The target is a bacterial HigA family addiction module antidote protein: MSRPPTHPGEYIEETLEELNMSARELSLVLGVPTNRITEIVRGRRGITADTALRIGRWLGTGPDVWMNLQKTWELRTAEQDHGADIERSVRPREVAEADSPVYGT

The starting binder is a nanobody, numbered sequentially along its chain: QVQLVESGGGLVQAGGSLRLSCAASGSISSALSVGWYRQAPGKQRELVAVILTTGTKLYADSVEGRSTISSDNAKNTVYLQLSSLKPEDTAVYYCNARYLDGESLATSHQYWGQGTQVTVSS

Predicted starting complex, target first:
Amino acid sequence: MSRPPTHPGEYIEETLEELNMSARELSLVLGVPTNRITEIVRGRRGITADTALRIGRWLGTGPDVWMNLQKTWELRTAEQDHGADIERSVRPREVAEADSPVYGT
Amino acid sequence: QVQLVESGGGLVQAGGSLRLSCAASGSISSALSVGWYRQAPGKQRELVAVILTTGTKLYADSVEGRSTISSDNAKNTVYLQLSSLKPEDTAVYYCNARYLDGESLATSHQYWGQGTQVTVSS
């Protein structure tokens, strides 16, 4: 059985706890509505590029690690929820093109 | 004021390993984040690895599985172990530490080291 993938909001929640900081205080720091932060922390909202830029600037990490955490969570969640169905209903394209290269259009 | 001094860079063959060190003149355990960035010629500076104030470690995709960041808070030193090095890892590596500005949670400031060159030959 696969374990649930870690939502990026868990890392944000840990940071708030370490700093003894509320979601409301973080929302003021980032200039976003408080419910965006609370929904991310609770795992009900993903991290968008806008949020990644703001969090990345605040923490000094840049946005990319936050976008990558979100991407990983989305892929693992989809694999867990739909992976068997996808494997049954979608077949890989069979390709044997190593001996017949195509040049141009 | 915190001064950061990197060391451990150099020339290494592809597949090799290096350990970079960043010595800080002040506490790194109180930092909001400490980490390593790199910049190759003509490219934007990019994160390599960072330790958040929680102890959480985050890595760029390009080095995940090939790098380990750690700290020795008693020595105010942050380390980056790089392994399975590739020519595309060639860059100047910079240490960075970010701190909250005193009483305000809204503002912070950061310090950079001068950088240490890593060159990976094929």

All structures and binding changes here are computed rather than measured, and each outcome reflects how a prediction rates that variant's interface.

## Design 1: Y59->F and A106->T

The binder's Y59, in CDR2, grazes target V65, while A106, in CDR3, grazes target V29. With Y59->F removing a hydroxyl and A106->T adding a branched polar group, the design scores below the starting nanobody. No reliable pose emerges, so neither change can be singled out, and both are dropped.

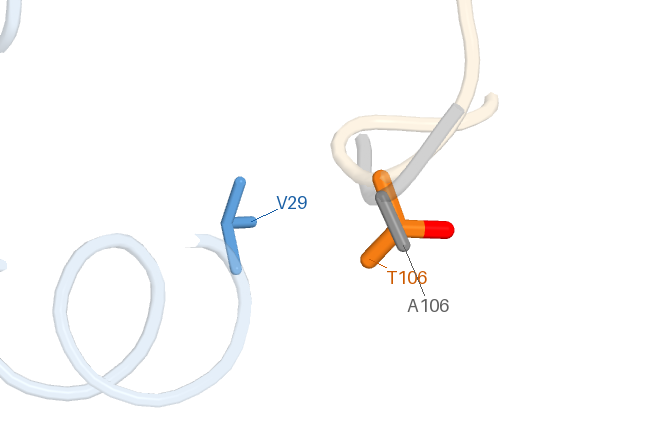
A106->T is shown near target V29, with the old side chain in gray, the new one in orange and target residues in blue. Dashes in these pictures mark polar contacts in a single prediction; the description keeps to bonds found in a majority of the models.

## Design 2: L32->I

L32->I moves the branch point of a CDR1 side chain that rests on target L59. Predicted affinity is essentially unchanged. The isoleucine only brushes target L19, W58 and L59; elsewhere, the binder's R98 picks up target L59 and its L58 loses target W66. These gains and losses may cancel, and the starting sequence remains the current lead.

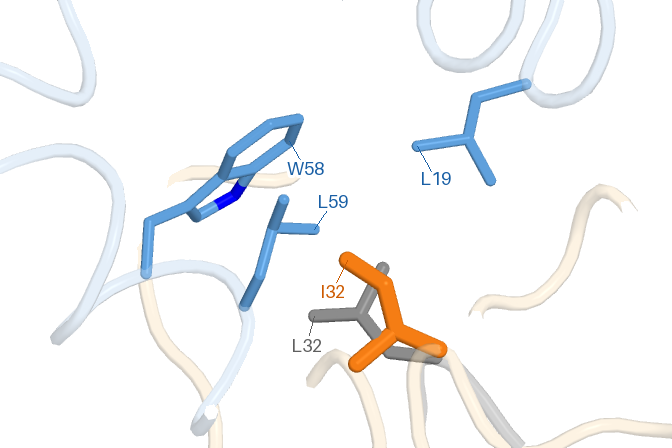
L32->I is shown with target L19, W58 and L59.

## Design 3: S33->T

S33 in CDR1 hydrogen-bonds to the backbone of target L59, and S33->T gives it an extra methyl group. The change is predicted to stabilize the complex greatly. Threonine keeps the hydrogen bond and also packs against that leucine, so the likely benefit is added nonpolar contact with no polar partner sacrificed. This becomes the current lead.

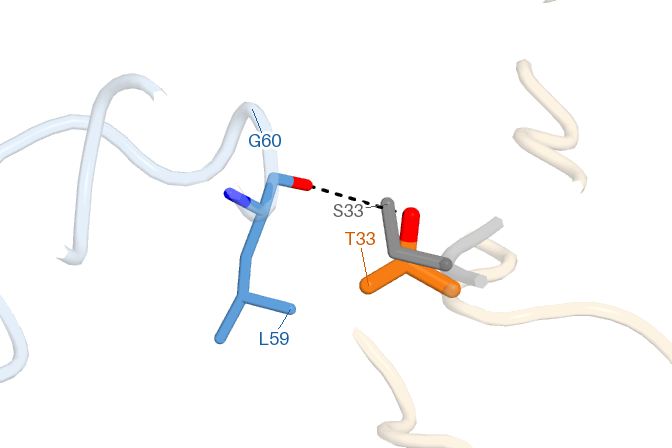
S33->T is shown beside target L59 and G60.

## Design 4: T56->I

T56->I replaces a CDR2 threonine that lies against Y11, on a target helix. Predicted affinity decreases. Isoleucine still meets Y11 and now reaches target E14 as well, but putting a larger hydrocarbon beside a carboxylate, while removing a hydroxyl, is probably a poor trade. T56 stays.

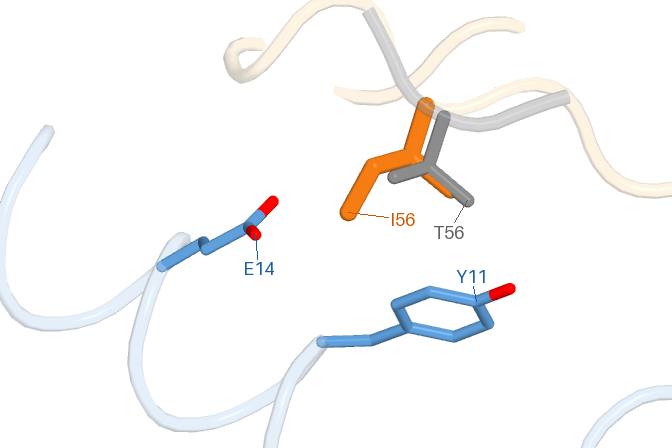
T56->I is shown with target Y11 and E14.

## Design 5: L32->V

In the current lead, the binder's L32 contacts both L19 and L59 of the target, and L32->V shortens it by one carbon. This design scores far below the lead. Valine hardly reaches L59, the pose shifts, and two other contacts disappear: binder L47 with target T61, and binder L105 with target E25. In this sequence context, the shorter side chain seems unable to hold the same seating. L32 is retained.

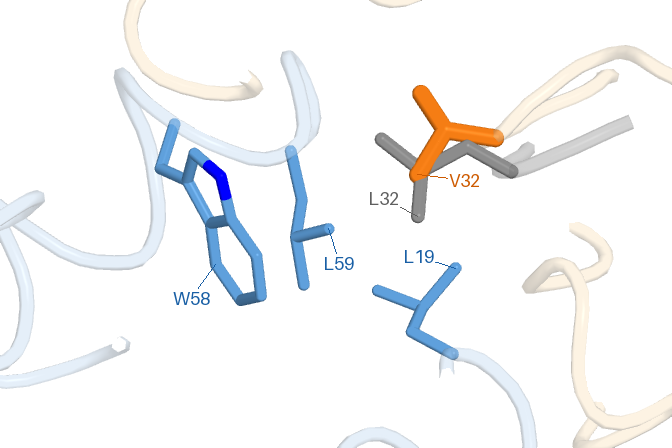
L32->V is shown among target L19, W58 and L59.

## Design 6: T56->N

T56->N puts an amide in place of the binder threonine that packs against target Y11. The change is computed to be highly unfavorable, and it leaves no dependable pose to inspect. With isoleucine also falling short, one reading is that the site suits threonine's compact pairing of methyl and hydroxyl. The lead is unchanged.

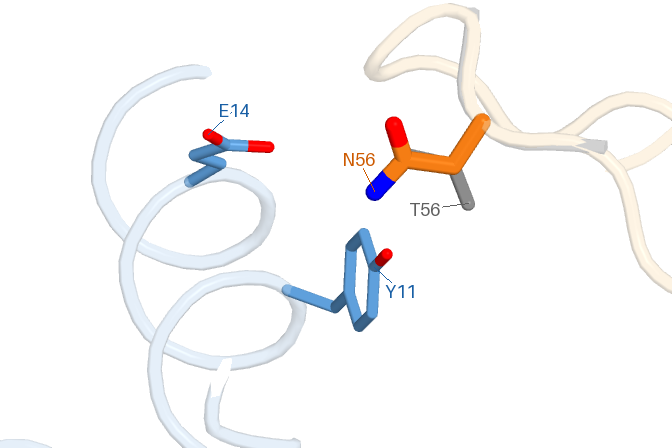
T56->N is shown near target Y11 and E14, with the variant overlaid on the earlier design's pose.

## Design 7: T54->L and S104->T

T54 in CDR2 sits against the target's helical E14 and T15, whereas S104 in CDR3 has no consistent partner. Combining T54->L with S104->T lowers predicted affinity sharply. The model cannot place this binder with confidence. Leucine may be too bulky and nonpolar for that polar patch, although a contribution from position 104 cannot be excluded. Neither change is kept.

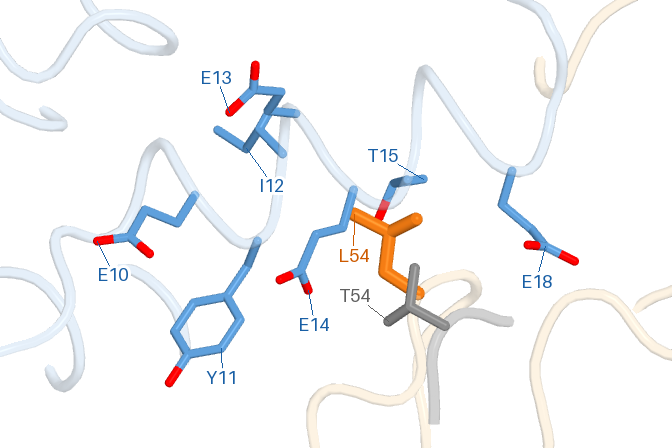
T54->L, superimposed on the earlier design's pose, is shown with nearby target residues including E14, T15 and E18.

## Design 8: L58->Y

The binder's L58, in CDR2, nestles against V65, W66 and L69, a hydrophobic patch on a target helix. L58->Y is predicted to destabilize the complex severely. There is no trustworthy pose, but a long, rigid ring tipped with a hydroxyl could well fit badly where leucine already fills the space. L58 remains.

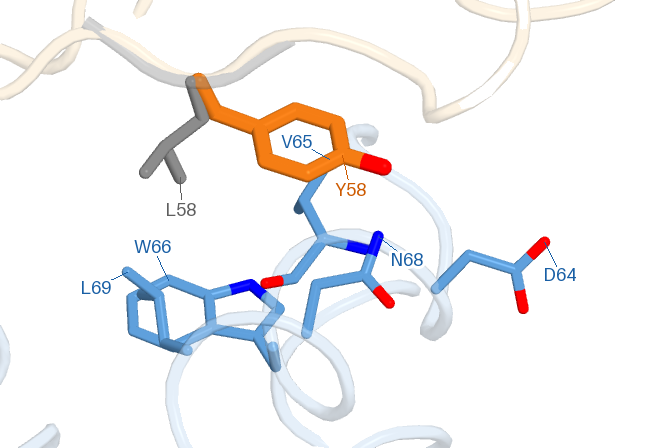
L58->Y is shown against target D64, V65, W66, N68 and L69, with the variant placed on the earlier design's pose.

## Design 9: T54->V and Y59->R

In CDR2, T54->V removes the hydroxyl from the residue facing target E14 and T15, and Y59->R puts a charge where tyrosine skims target V65. The pair scores well below the current lead.

Valine contacts target T15 and L19 but no longer E14, and arginine only grazes target Y11 and L69. The binder's V50, T53 and L100 lose target T61, E18 and L19, respectively. A nonpolar residue at 54 may pull CDR2 out of register, though the arginine could also be responsible. Both changes are discarded.

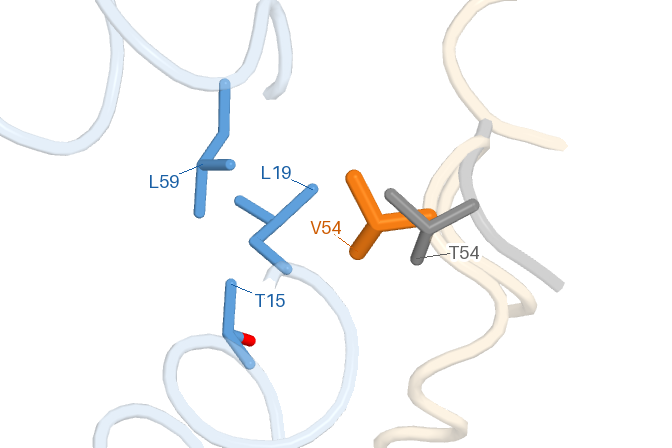
T54->V is shown with target T15, L19 and L59, with the old binder overlaid on the new pose.

## Design 10: T33->I

The binder's T33 both packs against target L59 and hydrogen-bonds to its backbone. With T33->I, predicted affinity decreases steeply. The packing survives, but isoleucine has no hydroxyl to make the bond.

CDR2 also rearranges its contacts. T54 gains target E18 and T56 bonds to target E14, while V50, L52 and L58 lose target T61, W66 and L69. The missing bond and extra bulk probably unsettle the neighboring interface, so the lead keeps T33.

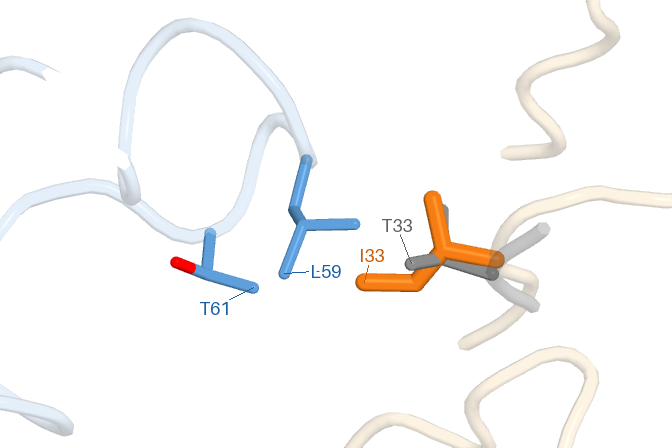
T33->I is shown next to target L59 and T61.

## Design 11: L32->I and L100->R

Two binder leucines share target L19: L32, which also touches target L59, and L100 in CDR3. Making L32->I and L100->R together is computed to be strongly unfavorable, and no convincing pose results. Since L32->I was neutral in the starting sequence, suspicion falls on the charge introduced at a hydrophobic contact, but arginine is not tested alone. The lead stands.

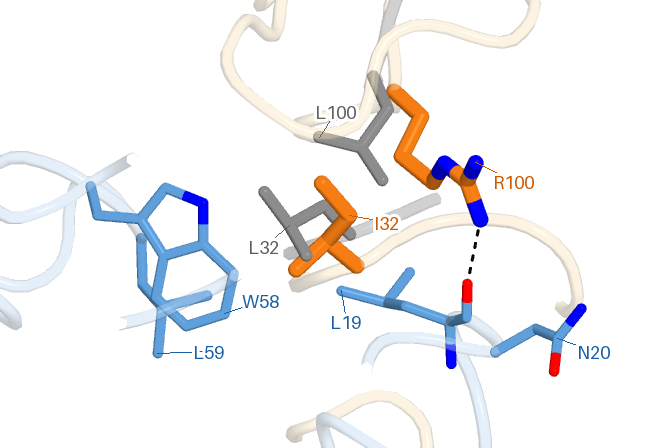
L32->I and L100->R are shown with target L19, N20, W58 and L59.

## Design 12: T33->V and L100->V

T33->V swaps the binder hydroxyl that bonds to the backbone of target L59 for a methyl, and L100->V shortens the residue resting on target L19. This design scores below the current lead.

V33 still packs against L59 without the bond, and V100 has no lasting target contact. The binder's R98 now bonds to the L59 backbone, but its V50 and L105 lose target T61 and E25. Because valine is about the size of threonine, the result fits a role for the hydroxyl, although the lost packing at 100 could also explain it. Neither change carries forward.

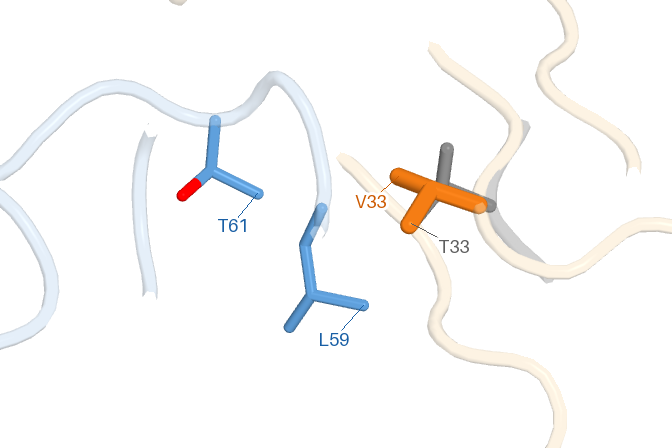
T33->V is shown alongside target L59 and T61.

## Design 13: R98->N

R98 in CDR3 lies against G60, in a target loop, and R98->N makes it much shorter and neutral. A large drop in predicted affinity follows. The binder adopts a different pose, in which asparagine just brushes target D64 and V65. It probably lacks the reach to cover G60, and R98 is kept.

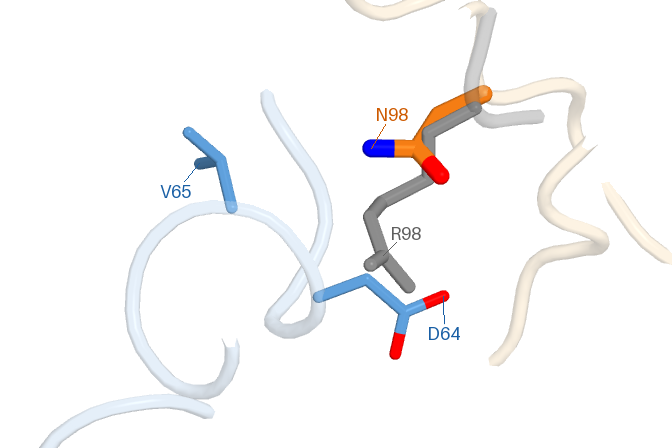
R98->N is shown near target D64 and V65, with the old binder superimposed on the new pose.

## Design 14: L105->H

L105 in CDR3 packs against target M21 and E25, and its backbone hydrogen-bonds to target W58. With L105->H, predicted affinity increases. Histidine preserves the M21 contact and the backbone bond but gives up E25. A polar ring may suit this site beside a target loop, though the contacts alone do not explain the gain. This design is now the current lead.

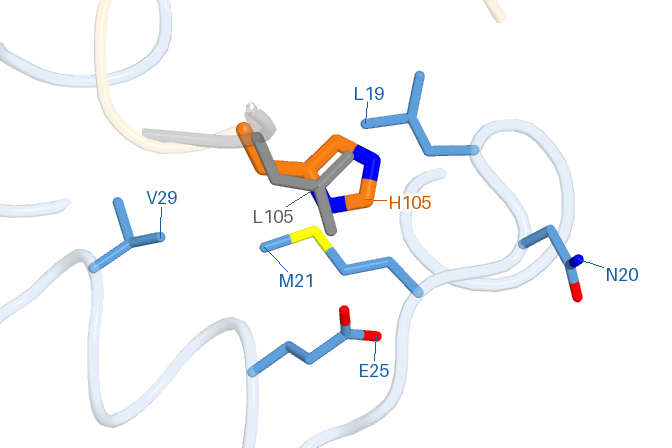
L105->H is shown with target L19, N20, M21, E25 and V29.

## Design 15: L32->V and S108->A

L32->V shortens the CDR1 residue that now packs only against target L59, and S108->A removes a hydroxyl from a CDR3 residue that skims target W58. Together they are predicted to stabilize the complex, and both enter the current lead.

V32 contacts target L19 and L59, while A108 has no regular partner. The binder's R98 gains packing on L59 and hydrogen bonds to the backbones of target R57 and W58, although its V50 loses target T61. L32->V alone was very costly in design 5, so its effect appears to depend on context. H105, A108 or both may allow a seating in which valine fits.

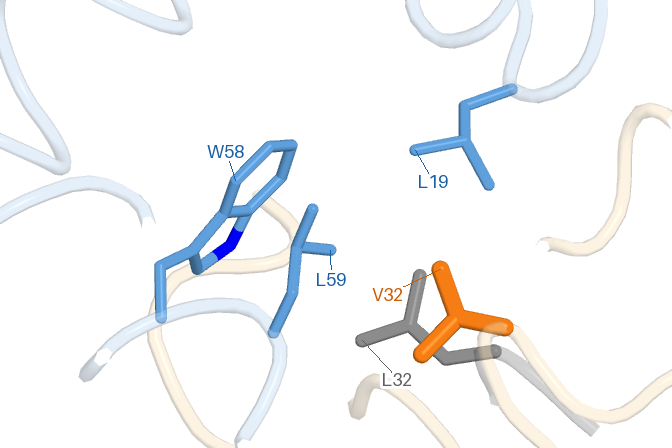
L32->V is shown in relation to target L19, W58 and L59.

## Design 16: R98->Y

The binder's R98 now bonds to the backbones of target R57 and W58 and packs against target L59 and G60. R98->Y scores about level with the current lead, which is retained.

Tyrosine keeps that packing and the R57 bond but loses the W58 bond. Elsewhere, binder D61 gains packing on target N68, and binder L100 loses target L19. Set beside the asparagine result, this suggests that reach and a hydrogen-bond donor matter more here than charge.

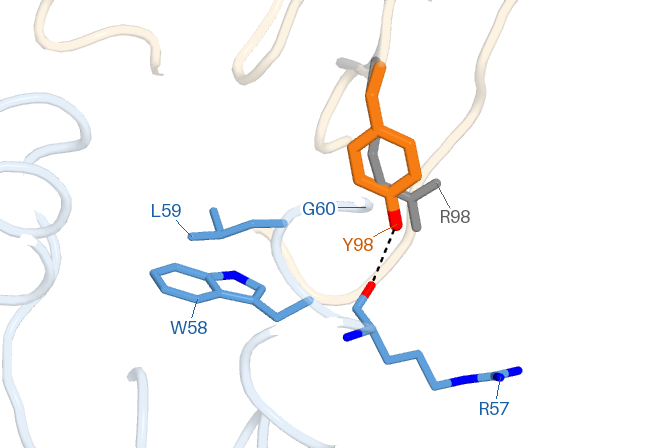
R98->Y is shown with target R57, W58, L59 and G60.

## The best design and what the target wants

The overall best is design 15, which carries L32->V, S33->T, L105->H and S108->A. It scores far above the starting nanobody, and its interface is modelled with confidence.

Its sequence is: QVQLVESGGGLVQAGGSLRLSCAASGSISSAVTVGWYRQAPGKQRELVAVILTTGTKLYADSVEGRSTISSDNAKNTVYLQLSSLKPEDTAVYYCNARYLDGESHATAHQYWGQGTQVTVSS

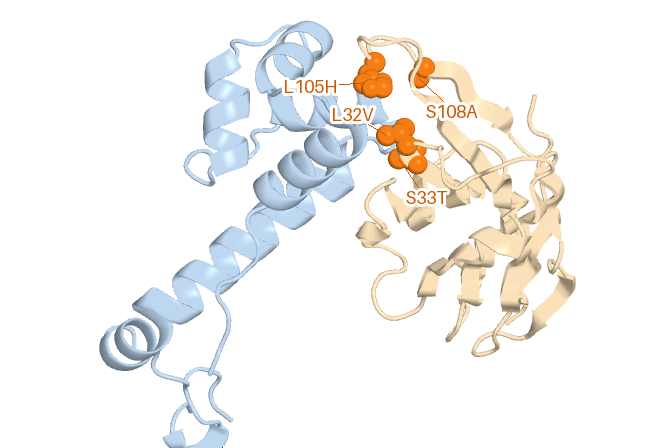
The final complex is shown with the target in pale blue, the binder in pale orange and the side chains that differ from the start as orange spheres.

The predictions favor a binder that combines snug packing with hydrogen bonds to the target's backbone from R57 to G60. Threonine at binder position 33 does both at target L59 and gives the largest single gain. Position 98 appears to need a long donor, arginine or tyrosine, while framework Y37 bonds to the backbone of target G60.

Around target L19, the favored residues are an aliphatic side chain at 32, leucine at 100 and histidine at 105. In the final model, that histidine also packs against target M21 and bonds to the L19 backbone. Valine at 32 is supported only alongside H105 and A108.

In CDR2, the predictions favor keeping L58 against target V65 and L69, and small polar threonines at 54 and 56 against target Y11, E14 and T15. Binder L47, L52, T53 and D61 complete the interface at target T61, W66, E18 and N68, but they are never varied.

The models argue against removing the hydroxyl at 33, replacing T56 with isoleucine or asparagine, enlarging L58 to tyrosine, or shortening R98 to asparagine. Nonpolar residues at 54, replacements for Y59, and arginine or valine at 100 also look unfavorable, though each is seen only in combination with another change.